Tuning a minibinder against SecB

A tyrosine sits partway along a strand of the preprotein translocase subunit SecB from a Chloroflexota bacterium, with a glutamate on either side and a helix nearby. That strand and helix form the site for an 85-residue minibinder. All structures and effects on binding here are computed, and none has been tested by experiment.

The target sequence is: MAQKLRLREAGPAVLDLRRFWIERLEYQEDEELPVDLPEPAVRVSRPEILESDADDYFVTLRLRVAQGEARAIDLTIVGVFRLQSGGESQARLLRMLEYNGSAILFSAARGMIESVTGVSGFGRMGVPSIDLAELIER

The starting binder is: VKTMRLVLERLPRGRARITLELSGATREQKERFVALFAGADELDVRVEPKPDGLAVTIVAEYEKYDESNFNLVRAIKAEVKRARQ

The binder's first strand runs antiparallel to the target's strand, pairing backbones with E23, L25, Y27, E29 and E31. Its second helix lies against the target's helix around V116. Each step mutates the best design so far, the incumbent, and is compared with it.

Does R5S with E9W strengthen the binder's predicted hold on the target? No, predicted binding gets far weaker. In the starting binder's first strand, R5 forms a salt bridge with the target's E26, and E9 forms one with the target's R24. Serine and tryptophan can make neither, and the variant has no reliable placement on the target. The blame cannot be divided, and both mutations are dropped.

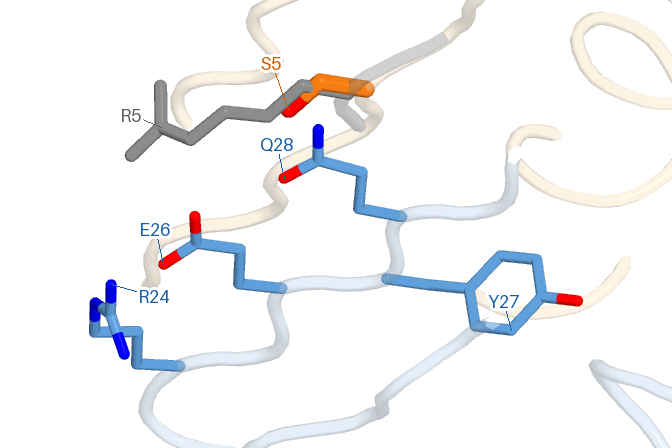
R5S beside the target's R24, E26, Y27 and Q28, with the old side chain gray, the new one orange and target residues blue. Throughout, dashed lines are the polar contacts of just the one model drawn; the text follows the consensus of the predictions, so the two can differ.

Does binding get worse or better with Y65H and K81A? Better, the prediction says. Binder position 65 lies in a loop and makes no consistent target contact with either side chain. In the second helix, K81 rests against the target's G121, whereas alanine only grazes V119 and S120. The binder's K2 also settles against the target's E31. These contacts don't clearly explain the gain, and both mutations enter the new incumbent.

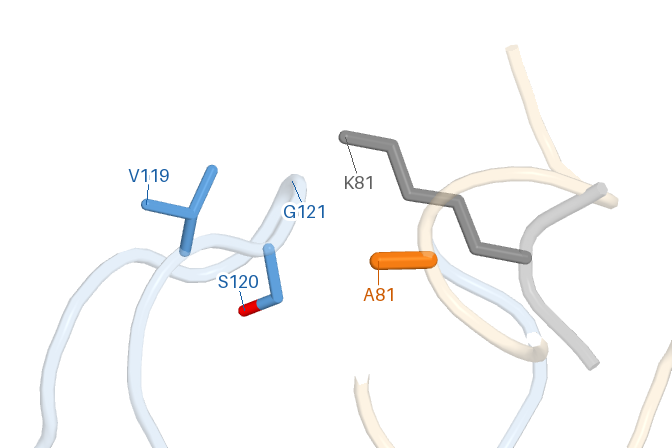
K81A beside the target's V119, S120 and G121.

Would L8I with D66E strengthen the grip? No, the modeled grip weakens. The binder's L8 pairs backbones with the target's L25 and leans its side chain on I22. Isoleucine keeps the pairing but loses the I22 contact, perhaps because it branches closer to the backbone. Loop position 66 only brushes the target near W21, before and after. Neither mutation is isolated, and neither is kept.

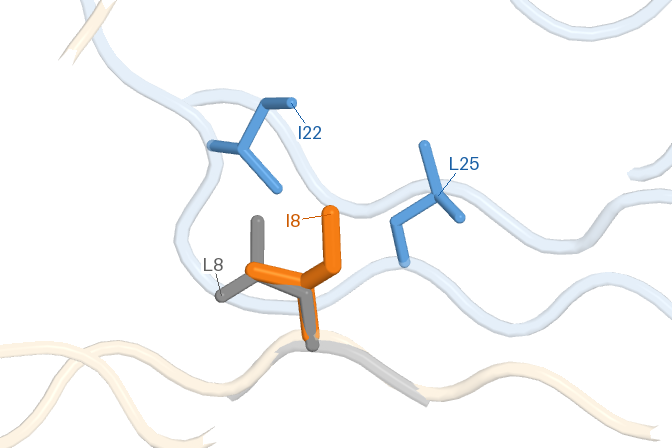
L8I beside the target's I22 and L25.

Does the L8K variant retain less affinity than the incumbent? Yes, it is predicted to retain far less. Lysine preserves the pairing with the target's L25 but trades the nonpolar contact with I22 for a hydrogen bond to its backbone. The binder's F70 also loses touch with the target's S115. A charge seems a poor substitute for leucine in this greasy spot, so L8 stays.

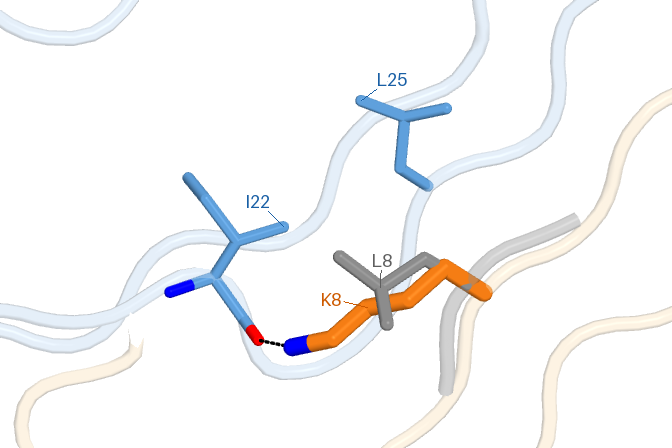
L8K beside the target's I22 and L25.

What's the call on L6K with F70M: keep, cut or indifferent? Cut, as predicted binding worsens sharply. The binder's L6 pairs backbones with the target's Y27, while F70, in the second helix, spans the target's I22, M112, S115 and V116. The variant finds no dependable binding position. Either the new charge or the loss of a broad aromatic ring could be responsible.

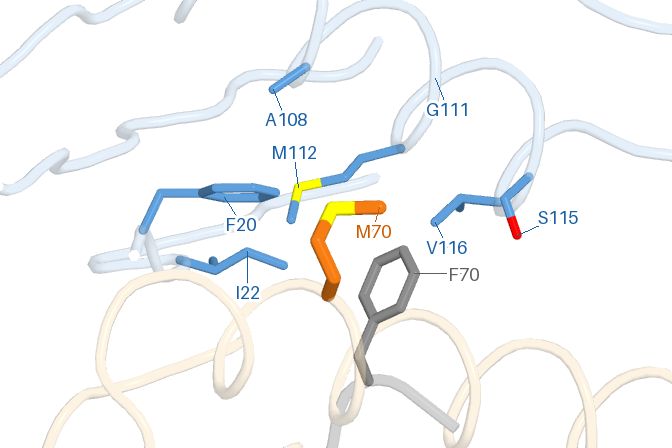
F70M, with the variant laid onto the earlier pose, among target residues including I22, M112, S115 and V116.

Do K2Y and L8H make a better or a worse binder? A much worse one, by prediction. The binder's position 2 switches its backbone pairing from the target's E31 to E29, with the tyrosine reaching Y27 and S120. Position 8 likewise switches from the target's L25 to E23. The strand has slipped by two residues, so the new contacts belong to a different pose. The incumbent stands.

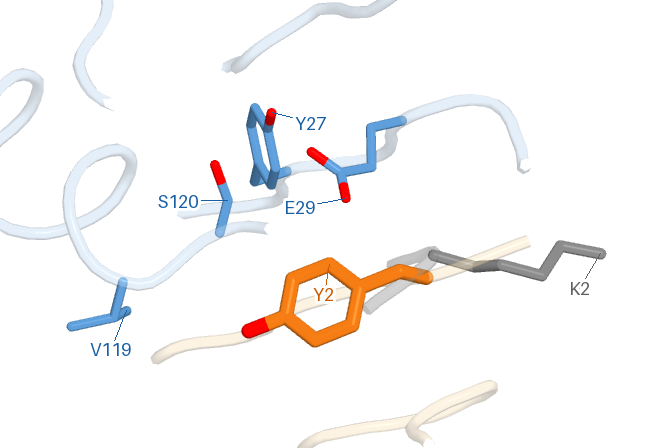
K2Y, with the old binder laid onto the new pose, near the target's Y27, E29, V119 and S120.

Does K2N with R74E strengthen the hold? No, computed binding gets far weaker. K2 pairs backbones with the target's E31 and lies along it, but asparagine only skims D30 and E31. In the binder's second helix, E74 gains a hydrogen bond to the target's S115, which R74 only grazes in this incumbent. Together the mutations remove positive charge and add negative charge near an acidic strand, a plausible cost. Both are discarded.

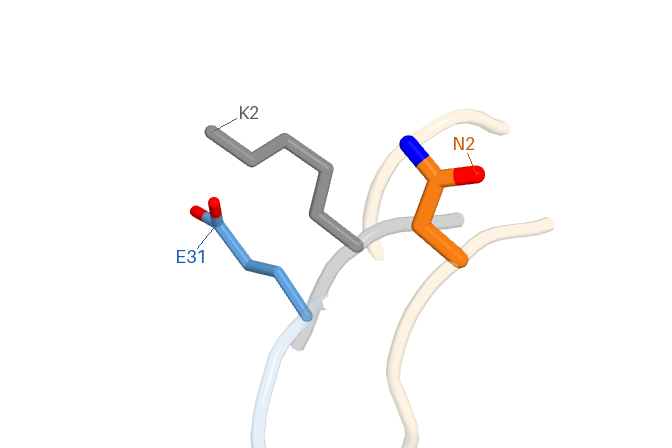
K2N beside the target's E31.

Is binding worse or better with T3I? Much worse, the prediction says. The binder's T3 sits against the target's D30, but isoleucine meets V119 instead, and the pose shifts. The binder's K2 loses its pairing with the target's E31, and M4 leaves Y27. A nonpolar side chain here may favor a different partner at the expense of the strand's alignment, so T3 stays.

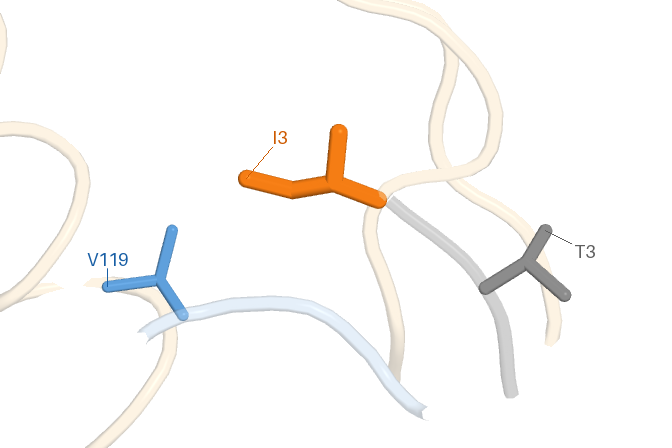
T3I, with the old binder laid onto the new pose, near the target's V119.

Would K77L strengthen the grip? Yes, it strengthens predicted binding. K77, in the binder's second helix, touches the target's Y27 and forms a salt bridge with E29. Leucine gives up that bridge but contacts both Y27 and V116, and the binder's R74 now reaches the target's V119. The space between the tyrosine and the valine apparently suits a nonpolar side chain better than a charge. K77L joins the incumbent.

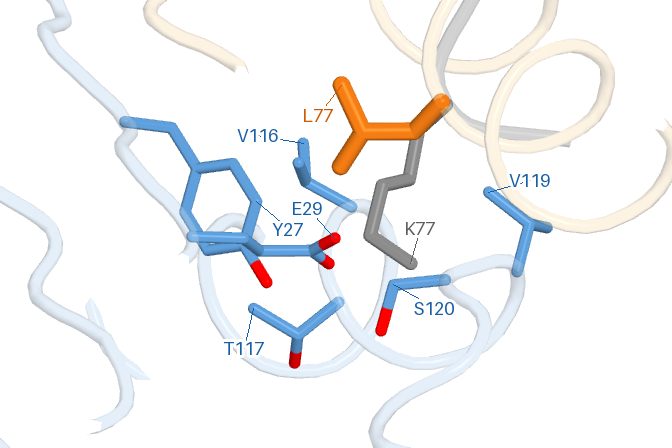
K77L among the target's Y27, E29, V116, T117, V119 and S120.

Does the variant with K50R and A81P retain less affinity? No, it is expected to retain about the same. Binder loop position 50 has no lasting target contact either way, and proline gives up alanine's faint contacts with the target's V119, S120 and G121. The binder's L77 gains the target's V119 and S120, while R84 loses its salt bridge to the target's E29. The changes may cancel, and neither mutation is kept.

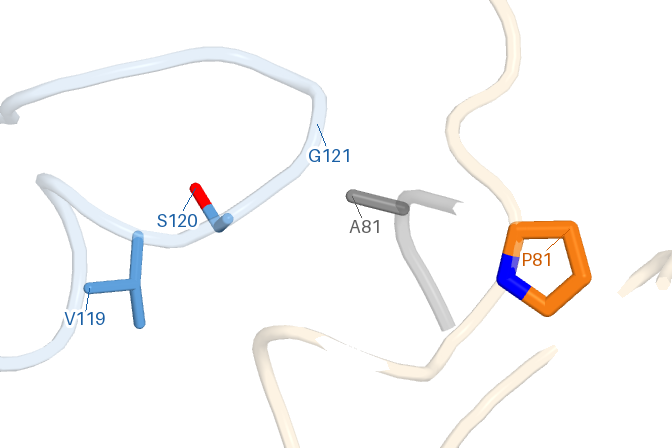
A81P beside the target's V119, S120 and G121.

Is L6R a keep, a cut or a matter of indifference? A cut, since predicted binding collapses. L6's backbone bonds to the target's Y27, and with arginine the binder has no credible placement. Losing a backbone contact through a side-chain swap needs another explanation. Strand side chains alternate, so L6 should face the same way as the binder's M4 and L8, in a nonpolar row where a charge probably fits badly. That could also account for the result with L6K.

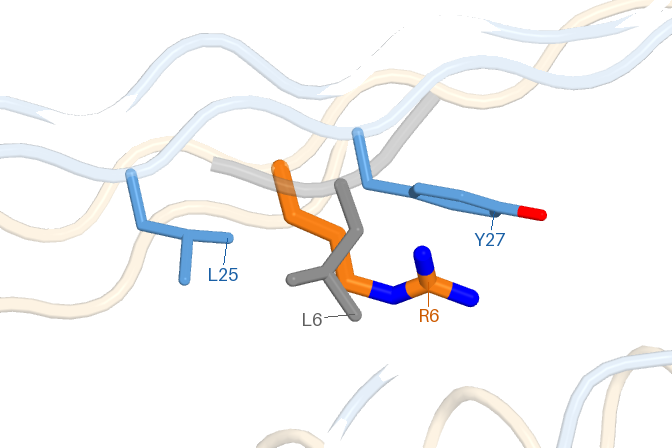
L6R beside the target's L25 and Y27.

Does R74I make this a better or a worse binder? Neither, as it stays comparable in prediction. In this incumbent, R74 hydrogen bonds to the side chain and backbone of the target's S115 and lies over V116 and V119. Isoleucine keeps only the valine contacts, which suggests that covering them can suffice. The incumbent keeps R74.

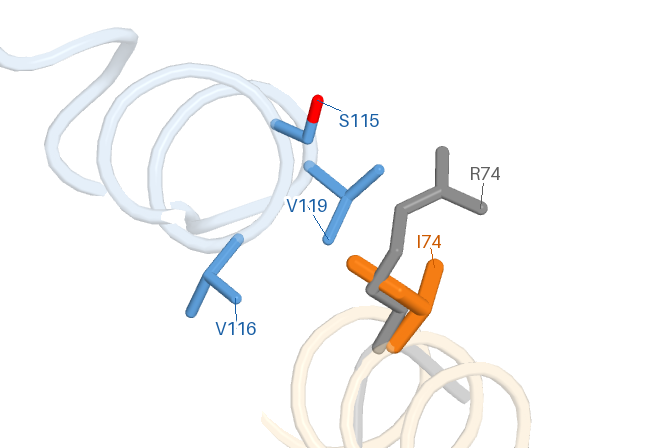
R74I beside the target's S115, V116 and V119.

Does E9R strengthen the hold? No, predicted binding stays roughly where it was. By now the binder's E9 only skirts the target's E23 and R24. Arginine lies against R24 but brings a like charge close, so extra contact may be offset by repulsion. The mutation is not carried forward.

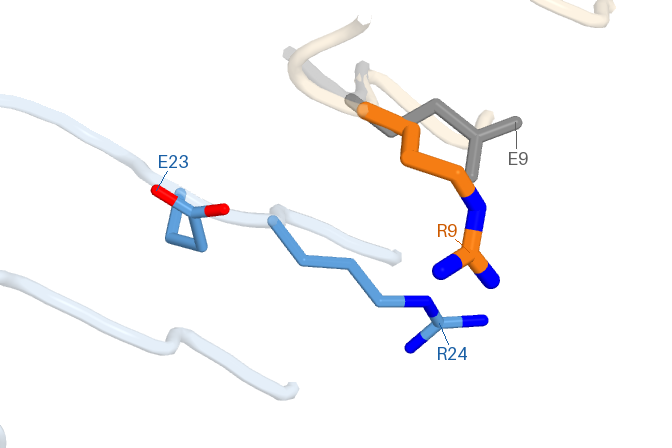
E9R beside the target's E23 and R24.

Does binding get worse or better with R10Q and L77F? Neither, going by the prediction. Glutamine keeps R10's backbone pairing with the target's E23, loses W21 and adds a hydrogen bond to the backbone of I22. Phenylalanine keeps L77's contacts with the target's Y27 and V116 and adds T117. Both seem to preserve the essentials, but the incumbent remains.

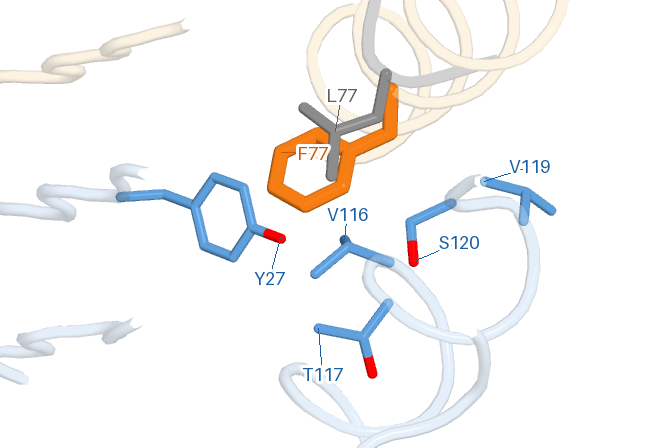
L77F among the target's Y27, V116, T117, V119 and S120.

Would R84H strengthen the grip? No, modeled binding is about unchanged. At the end of the binder's second helix, R84 forms a salt bridge with the target's E29 and a hydrogen bond to the backbone of D30. Histidine swaps both for contact with E31. These polar links at the rim appear replaceable, though R84 stays.

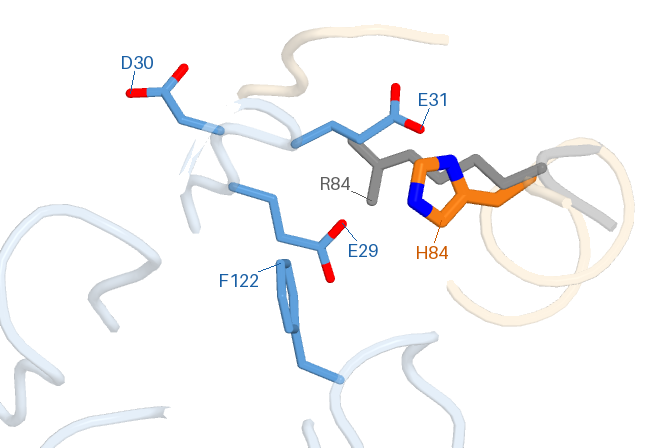
R84H beside the target's E29, D30, E31 and F122.

Does the variant with E9Q and A81K retain less affinity? No, it is predicted to hold more. Where the binder's E9 has only glancing contacts, neutral glutamine lies against the target's R24 and hydrogen bonds to it and to the backbone of E23. The restored K81 reaches the target's S120 and G121 more fully than alanine. Either could contribute, although an earlier gain came with K81 removed. Both enter the new incumbent.

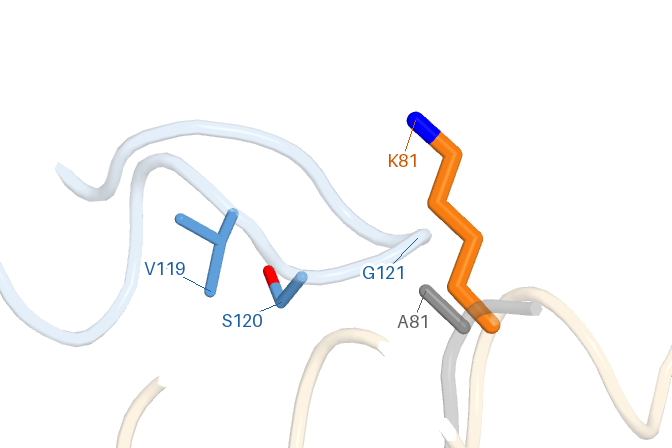
A81K beside the target's V119, S120 and G121.

What about R5L with R74F: keep, cut or indifferent? Indifferent, because predicted binding is flat. Leucine still lies against the target's E26 and Q28, shedding both R5's salt bridge to E26 and its like-charge encounter with R24. Phenylalanine covers the target's V116 and V119 without R74's hydrogen bond to S115, again suggesting that bond is optional. The incumbent is unchanged.

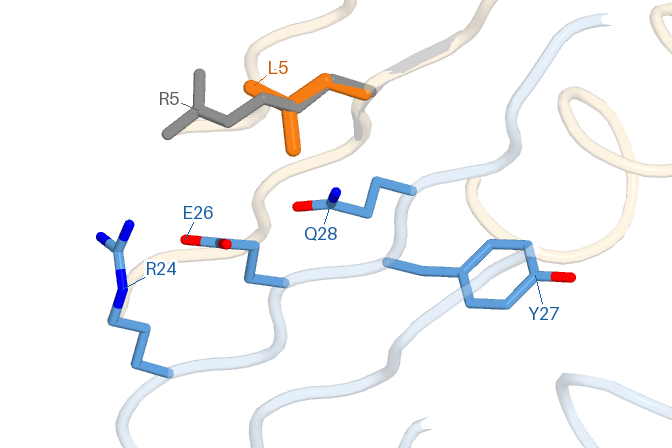
R5L beside the target's R24, E26, Y27 and Q28.

Do R5S and L6R yield a better or a worse binder? A far worse one, as modeled. R5's salt bridge to the target's E26 and L6's pairing with Y27 both vanish. The binder adopts another pose, in which these positions merely brush the target around E51. L6R alone already disrupts the modeled complex, so this says little about serine. Both are dropped.

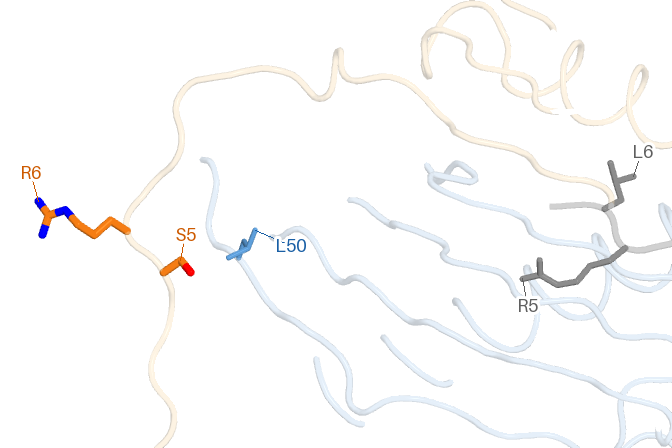
R5S and L6R, with the old binder laid onto the new pose, near the target's L50.

The best design overall carries E9Q, Y65H and K77L, with position 81 back at lysine. Its predicted binding is far better than the start's, and its modeled interface is confident. Here the binder's H65 also hydrogen bonds to the backbone of the target's I22, while L8's side-chain contact with I22 is no longer evident.

The final sequence is: VKTMRLVLQRLPRGRARITLELSGATREQKERFVALFAGADELDVRVEPKPDGLAVTIVAEYEKHDESNFNLVRAILAEVKRARQ

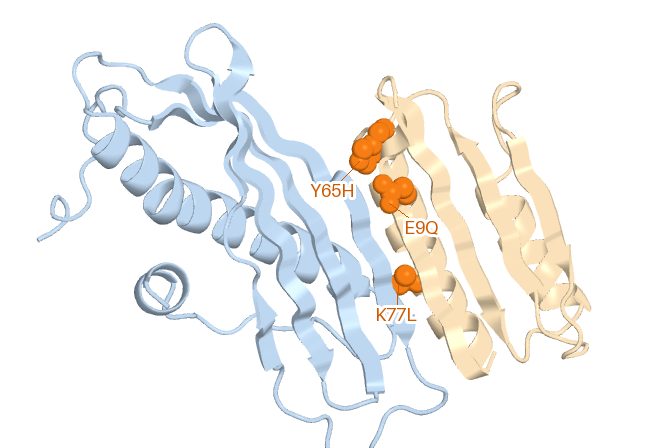
The final complex, with the target pale blue, the binder pale orange and side chains that differ from the start as orange spheres.

The predictions favor, first, a binder strand held in register along the target's E23 to E31. That goes with leucine at binder positions 6 and 8, threonine at 3, and the original K2 and M4. Glutamine at 9 suits the target's E23 and R24, though its benefit is never isolated.

They also favor nonpolar cover for the target's helix. Leucine at binder position 77, between the target's Y27 and V116, is the clearest single gain. F70 and V73 complete that surface, though neither is tested alone. Position 74 accepts arginine or a sizeable hydrophobe over the target's V116 and V119, and positions 5, 10, 81 and 84 appear tolerant.

The predictions argue against positive charges at binder positions 6 and 8, isoleucine at 3, and changes that shift the strand, even when they bring new hydrogen bonds or contacts.